A minibinder for a Bdellovibrionota histidine kinase

The binder covers a patch of short helices and loops on a histidine kinase from Bdellovibrionota, where aromatic and aliphatic side chains lie among charged ones. The target sequence may represent a single domain. All structures and effects on binding described here are a model's estimates, and none has been measured.

Target sequence: MKHISVEEFTTPAVHVVDQNASIDIAFKIMKDNGIRHLPVSDGNQIVGIISERDVMSIYGKSWCDGVLVKDFMNESVLAVNKDDSLGEVAYQLSSNKVGSAIVLNNRNRVYGIFTVTDALNALVEVFVDDAYKRSDLRN

Starting binder: MSEEELKKLQEELLELLKYMKEYFKKKAEETGDEEYGRLYRKAKALYIVFKRNKDKISAEDIKEMLKDLRNLFEVAQELAEEEKKKKKKKK

Predicted complex (target, then binder):
């Protein structure tokens, strides 16, 4: 039976933002790189995740100049290893009611972020691949 | 509005923000409802920004922040009504 690791469906080697950076910097990083979740570091450890949804709720308001990432980040971080089972990680997202997990490599460094959207895309890809094999049998 | 009146209003709003932040934190801990967690994070950001920039905040900034506070309060009212409905159905 094929083991499918969460790594296979995780976007690797993502940007990390310092907790003392401005929201504007975090938004620019996400926009320039087409990413919607950004790990937050205190210098050595990941201490949170900030999302495009969070930033967009306050971005562009006149009073938000000077808002720091640490002021708004979600500190409830689920961490998993890149070699963990895709299904187990998806289950952990659902059971813990969180939208994303930090995926760590074997040296405990950020490999990437795995989201509920990534889990849905993985399901679609597996389902499409199975349908593709079945279409070969139709003829 | 005089400068003294503006500073007094700013301090009253800071205390209101502090109260709302602590209220949402407590509700999040009591209920485990992530919607209260989101309200807490927004109120916390408003509180920190206002506290950090109190002397720089214009009357127009205050109006915008009050609009955001009103929205937070409306969401909190919806959550409180949902809690009352759940308690009623338990009986």
């Amino acid at each position: 039976m094929k083991h499918i690791s969460v790594e296979e469906f995780t976007t690797p080697a993502v940007h990390v933002v310092d907790q003392n950076a401005s929201i504007d910097i975090a938004f620019k990083i996400m926009k320039d790189n087409g990413i919607r979740h950004l790990p937050v570091s205190d210098g050595n450890q990941i201490v949170g995740i900030i999302s495009e949804r969070d930033v967009m709720s306050i971005y562009g308001k006149s009073w938000c100049d000077g808002v720091l990432v640490k002021d708004f980040m979600n500190e409830s971080v689920l961490a998993v290893n890149k070699d963990d089972s895709l299904g187990e990680v998806a289950y952990q997202l659902s059971s813990n009611k969180v939208g994303s997990a930090i995926v760590l490599n074997n040296r405990n460094r950020v490999y990437g972020i795995f989201t509920v959207t990534d889990a849905l895309n993985a399901l679609v890809e597996v389902f499409v691949d199975d349908a593709y094999k079945r279409s070969d049998l139709r003829n | 509005m005089s400068e003294e009146e503006l500073k007094k209003l700013q301090e009253e709003l800071l205390e209101l923000l502090k109260y709302m932040k602590e209220y949402f934190k407590k509700k999040a801990e009591e209920t485990g409802d992530e919607e209260y967690g989101r309200l807490y994070r927004k109120a916390k950001a408003l509180y920190i920004v206002f506290k950090r920039n109190k002397d720089k905040i214009s009357a127009e900034d205050i109006k915008e922040m009050l609009k955001d506070l009103r929205n937070l309060f409306e969401v909190a009212q919806e959550l409180a009504e949902e809690e009352k409905k759940k308690k009623k159905k338990k009986k």

The 91-residue binder meets the target through its second and third helices. Each variant is made from the incumbent, the best design so far, and its substitutions are kept only if it ranks higher.

1. Arg38→Glu, in helix 2, is predicted to be harmful. Arg38 lies against target Arg53, so reversing its charge looks attractive, yet the variant cannot be placed confidently. Nearby target Asp54 may repel the glutamate.

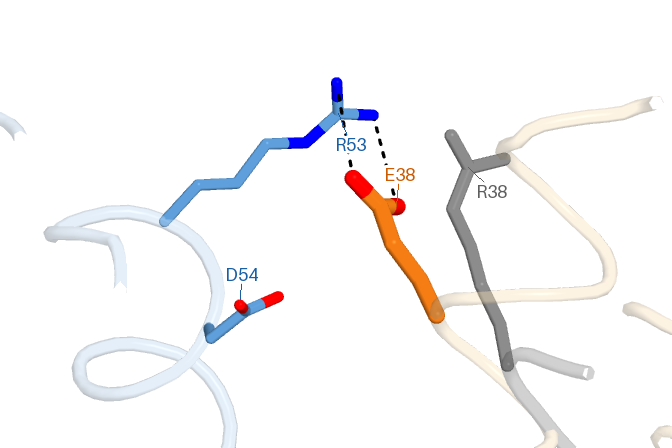
Arg38→Glu near target Arg53 and Asp54, with the old side chain gray, the new one orange and target residues blue. These views use one predicted model apiece and draw its polar contacts as dashes; the text follows the consensus of the predictions, so the two can differ.

2. Ile48→Arg in helix 2 with Glu64→Gln in helix 3 ranks lower. Ile48 rests on target Asp71, while Glu64 hydrogen-bonds to target Ser62 and touches Lys61 and Trp63. Arginine could in principle pair with Asp71, but no reliable complex emerges to show which substitution is responsible.

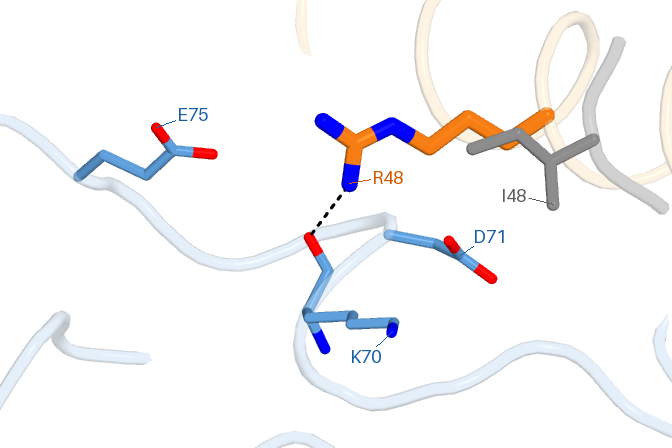
Ile48→Arg beside target Lys70, Asp71 and Glu75.

3. Together, Ala45→Gly, Leu46→Ile and Glu64→Ala are predicted to be harmless. In helix 2, Ile46 keeps leucine's contact with target Trp63, while Gly45 only grazes target Phe72. Ala64 cannot make the hydrogen bonds to target Ser62, which suggests they are dispensable. The incumbent stays.

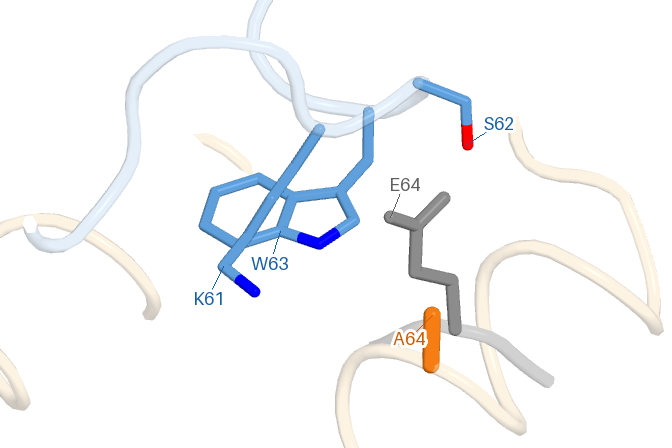
Glu64→Ala with target Lys61, Ser62 and Trp63.

4. Glu64→Gln and Met65→Ala, both in helix 3, leave the ranking about level. Neither new residue keeps a lasting contact, but binder Phe50 now meets target Trp63, perhaps compensating for the methionine. The tolerance of Gln64 casts suspicion on Arg48 in variant 2.

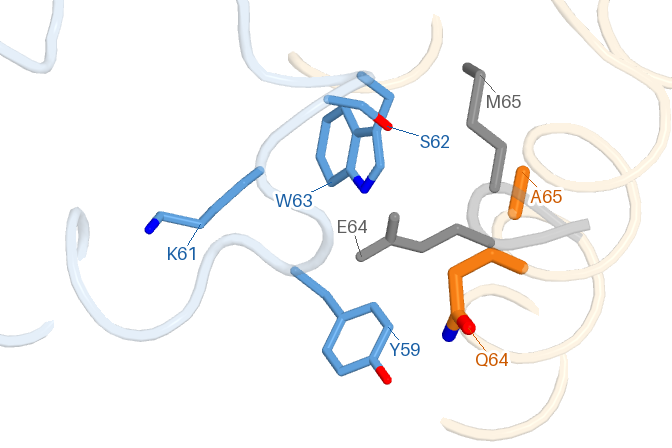
Glu64→Gln and Met65→Ala near target Tyr59, Lys61, Ser62 and Trp63.

5. With Ile48→Tyr, the design ranks far higher and becomes the incumbent. Tyrosine lies against target Asp71, as isoleucine did. Around it, binder Lys44 gains a hydrogen bond to the target's Met73 backbone, Ala45 reaches target Val67, and Val49 trades target Trp63 for Gly66. The broad ring may seat helix 2 more favorably.

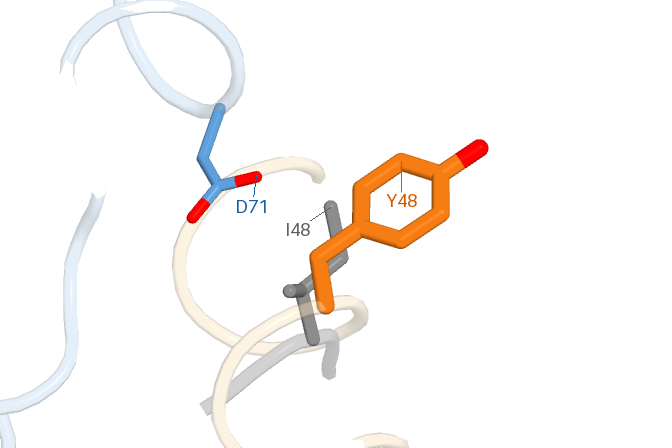
Ile48→Tyr beside target Asp71.

6. Arg41→Lys with Ala45→Val, both in helix 2, is predicted to be very harmful. In the incumbent, Arg41 forms a salt bridge with target Asp54 and lies along Phe72 and Asn74, while Ala45 nestles against target Trp63, Val67 and Phe72. The variant's placement is uncertain. Lysine lacks arginine's flat guanidinium group, and valine may crowd a tight site.

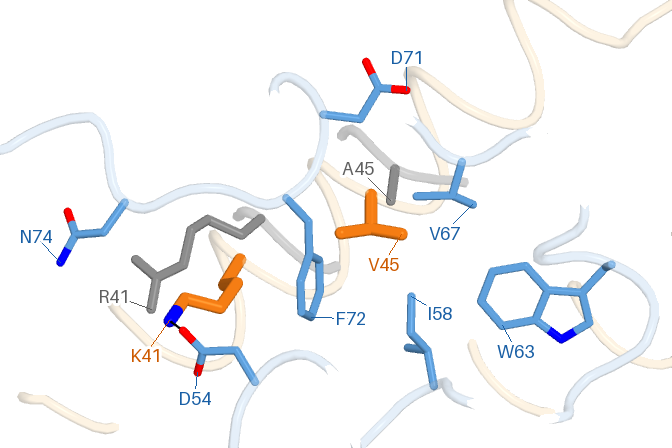
Arg41→Lys and Ala45→Val among target Asp54, Trp63, Val67, Phe72 and Asn74.

7. The combination of Val49→Asp, Arg52→Lys and Asp61→His ranks far lower, with no dependable binding geometry. Val49 covers target Gly66 and Val67, where a charge would probably be costly to bury. Arg52, also in helix 2, links the target's Gly66 backbone to Asp71, a double role that lysine may fill poorly. Asp61, in helix 3, only brushes target Ser62.

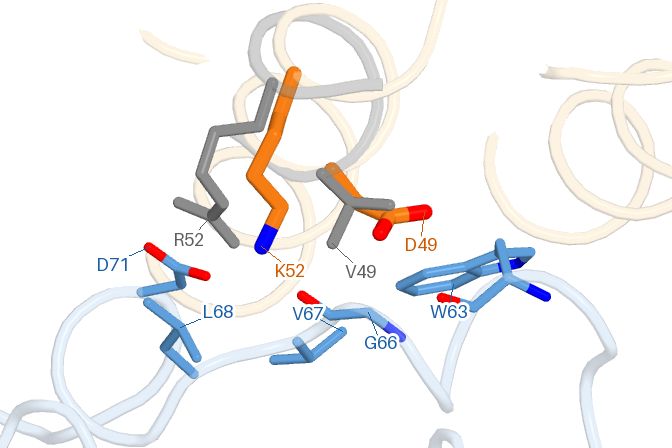
Val49→Asp and Arg52→Lys, overlaid on the incumbent's pose, near target Gly66, Val67 and Asp71.

8. Lys42→Gln in helix 2 and Met65→Trp in helix 3 are jointly predicted to be very harmful. Lys42 leans on target Ile58 and Met65 on target Trp63, but the variant yields no trustworthy complex. A bulky indole may not fit beside the target's own tryptophan.

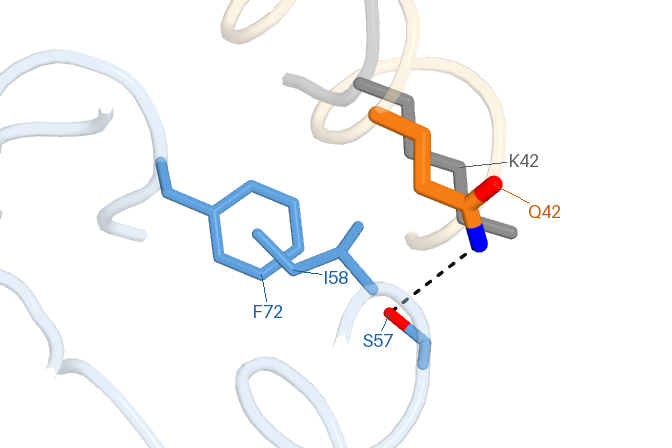
Lys42→Gln near target Ser57, Ile58 and Phe72.

9. Leu46→Met with Asp68→Glu is predicted to be helpful, and both are carried forward. Met46 retains the contact with target Trp63. In helix 3, Glu68 preserves the salt bridge to target Lys61 and lies against Trp63, to which aspartate had hydrogen-bonded. Longer, flexible side chains may fit around this ring better, though their contributions cannot be separated.

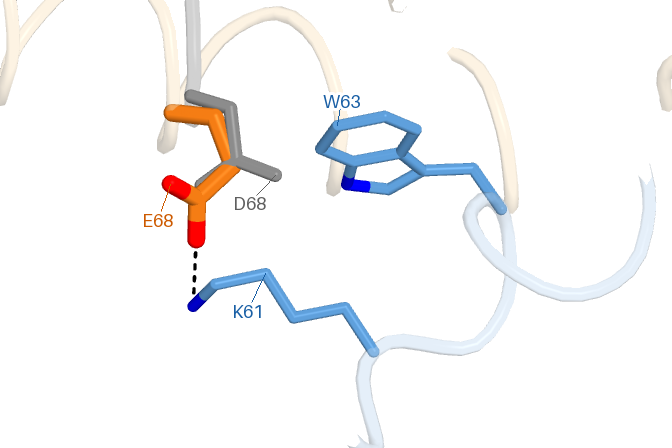
Asp68→Glu with target Lys61 and Trp63.

10. Gly32→Ala, Met46→Pro and Glu64→Ala produce no clear change in rank and are dropped. Ala32, in a loop, rests on target Lys97, which glycine only skimmed, and position 64 remains marginal. Pro46 still touches target Trp63, now joined by binder Ala45 and Phe50. Proline usually strains a helix, so this predicted tolerance deserves caution.

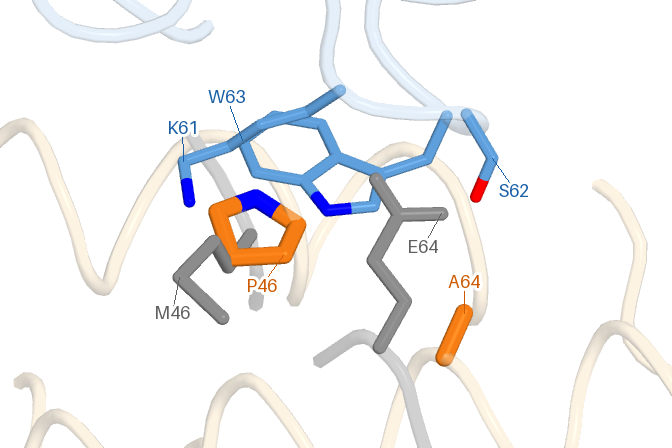
Glu64→Ala and Met46→Pro near target Lys61, Ser62 and Trp63.

11. Glu35→Asp with Glu68→Lys ranks far lower. Glu35, in helix 2, pairs with target Arg53, and Glu68 with target Lys61. The variant has no convincing placement, plausibly because the shorter acid reaches less well and Lys68 turns an attraction into a repulsion.

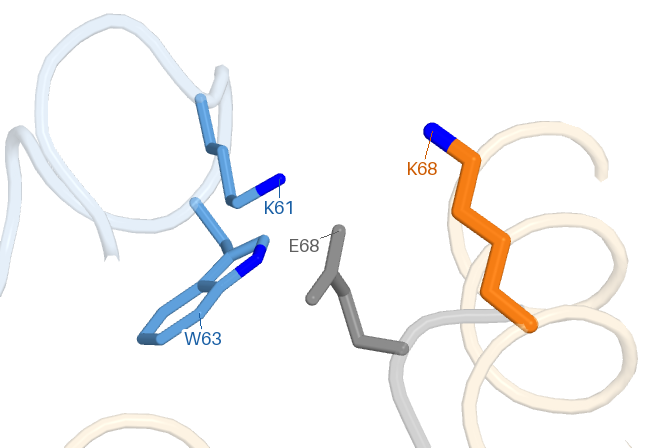
Glu68→Lys, overlaid on the incumbent's pose, beside target Lys61 and Trp63.

12. For Lys42→Leu with Ala45→Asn, the predicted harm is large. Lys42 lies on target Ser57 and Ile58, and Ala45 against target Val67, Asp71 and Phe72. The new complex is too uncertain to read. As in variant 6, enlarging residue 45 may hold helix 2 off the surface, although neither variant isolates that change.

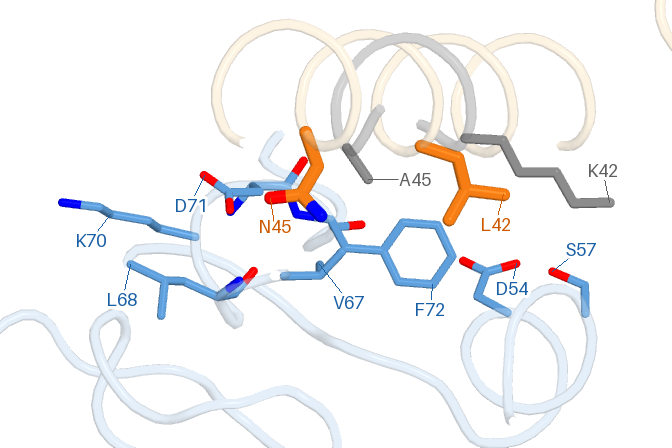
Lys42→Leu and Ala45→Asn, overlaid on the incumbent's pose, near target Ser57, Val67, Asp71 and Phe72.

13. Arg41→Asn, Val49→Ile and Glu68→Asp together rank far lower and give no credible pose. Short, neutral asparagine cannot reproduce Arg41's salt bridge to target Asp54, and isoleucine adds bulk over target Gly66 and Val67. Asp68 paired with target Lys61 in earlier incumbents, making it the least likely cause.

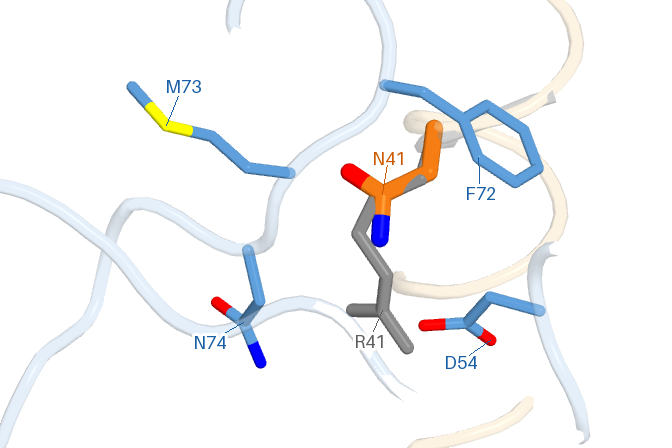
Arg41→Asn near target Asp54, Phe72, Met73 and Asn74.

14. Arg38→Glu, Lys42→Gln and Lys44→Glu are predicted to be very harmful as a set. In the incumbent, Arg38 pairs with target Asp54 and Lys44 with target Glu75. The variant adopts a different pose, with Gln42 on target Val124, Glu38 just reaching target Asn121, and Glu44 unengaged. Stripping positive charge from helix 2 probably spoils its match to the original acidic partners.

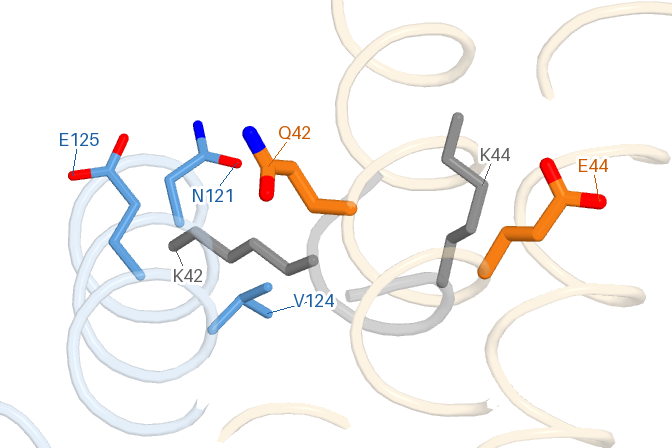
Lys42→Gln and Lys44→Glu near target Asn121, Val124 and Glu125, with the incumbent overlaid on the variant's pose.

15. Combining Met46→Gln, Asp61→Asn and Glu64→Phe ranks far lower. Gln46 and Phe64 both lie against target Trp63, while Asn61 loses aspartate's faint contact with target Ser62. Binder Arg38 parts from target Arg53 and Asp54, and Tyr48 from target Asp71. A polar amide or an added ring beside Trp63 may displace helix 2.

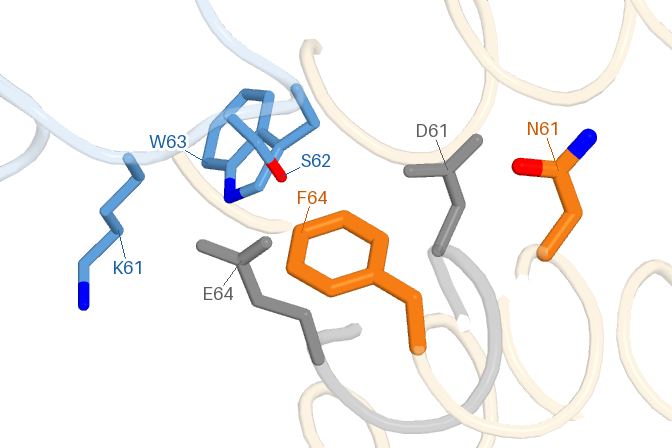
Glu64→Phe and Asp61→Asn near target Lys61, Ser62 and Trp63.

16. Val49→Ile alone is predicted to be harmful. Isoleucine still covers target Gly66 and Val67, but binder Ala45 loses target Val67 and Asp71, and Arg52 loses its hydrogen bond to the target's Gly66 backbone. One extra carbon apparently wedges the surfaces apart, which may also have contributed in variant 13.

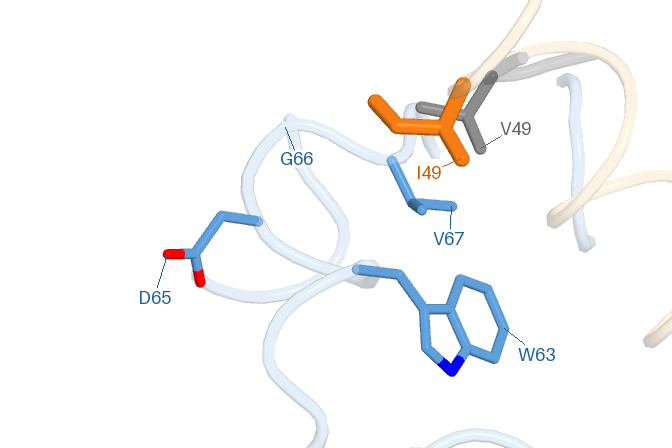
Val49→Ile with target Trp63, Asp65, Gly66 and Val67.

17. On its own, Lys42→Gln is predicted to be harmless, and the incumbent stands. Glutamine keeps target Ile58 but leaves Ser57. Binder Ala45 gains target Trp63, while Arg38 loses target Asp54. A charge at 42 thus seems unnecessary, which points to Trp65 in variant 8 and the charge reversals in variant 14.

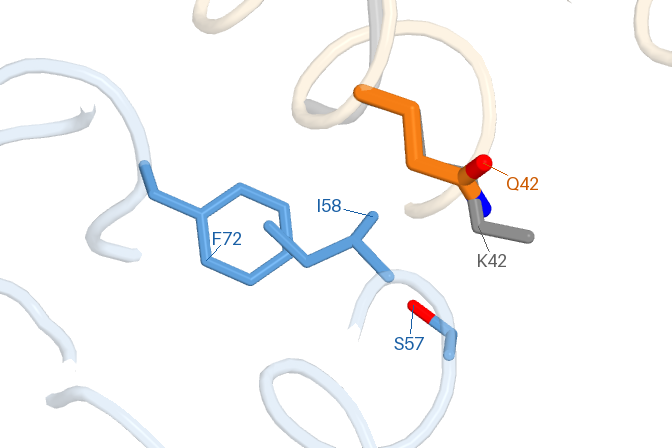
Lys42→Gln near target Ser57, Ile58 and Phe72.

18. Lys44→Arg, Asn53→Lys and Lys91→Gln rank higher and are adopted. Arg44 keeps lysine's bonds to target Glu75 and the Met73 backbone, and adds a hydrogen bond to the Asp71 backbone. Binder Lys42, Val49 and Phe50 close on target Trp63, while Tyr48 leaves target Asp71 and Arg38 leaves target Asp54. Lys53 in helix 2 and the terminal Gln91 make no persistent contact, so arginine's extra hydrogen-bond donors are a plausible but unisolated cause.

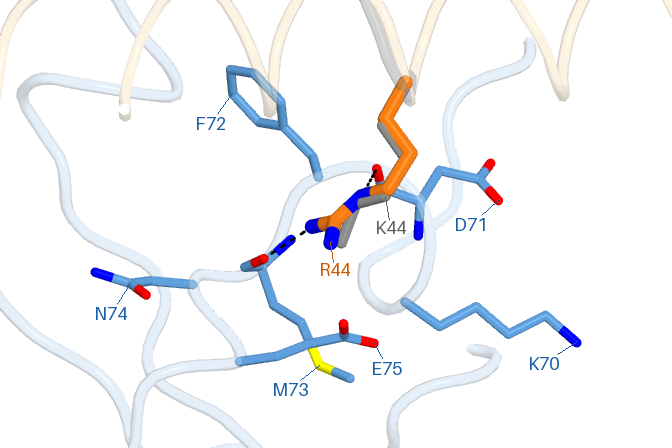
Lys44→Arg beside target Lys70 through Glu75.

Variant 18 is the best design overall. It carries Lys44→Arg, Leu46→Met, Ile48→Tyr, Asn53→Lys, Asp68→Glu and Lys91→Gln, ranks far above the starting binder, and has a confidently predicted interface.

Final binder: MSEEELKKLQEELLELLKYMKEYFKKKAEETGDEEYGRLYRKARAMYYVFKRKKDKISAEDIKEMLKELRNLFEVAQELAEEEKKKKKKKQ

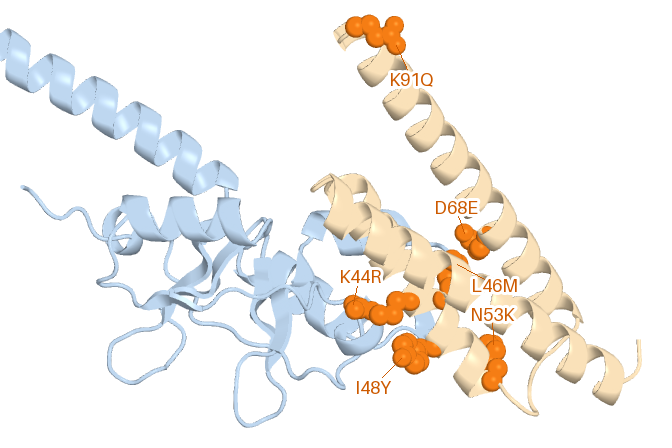
The final complex, with the target pale blue, the binder pale orange and side chains that differ from the start as orange spheres.

The predictions favor a closely fitted helix 2 with a nonpolar center: a small residue at binder position 45, valine at 49, and Met46 and Phe50 against target Trp63. Tyrosine at 48 gives the largest predicted gain, although its lack of a steady contact in the final complex leaves the reason uncertain. Around this center, they favor arginines at 41, 44 and 52, facing target Asp54, Glu75 and Asp71 respectively, and glutamates at 35 and 68, facing target Arg53 and Lys61. Positions 42 and 64 accept glutamine. The predictions argue against isoleucine at 49 and glutamate at 38. On the weaker evidence of combined substitutions, they also discourage extra bulk at 45, charge at 49, replacement of Arg41, charge reversal at 44 or 68, and large aromatics at 64 or 65.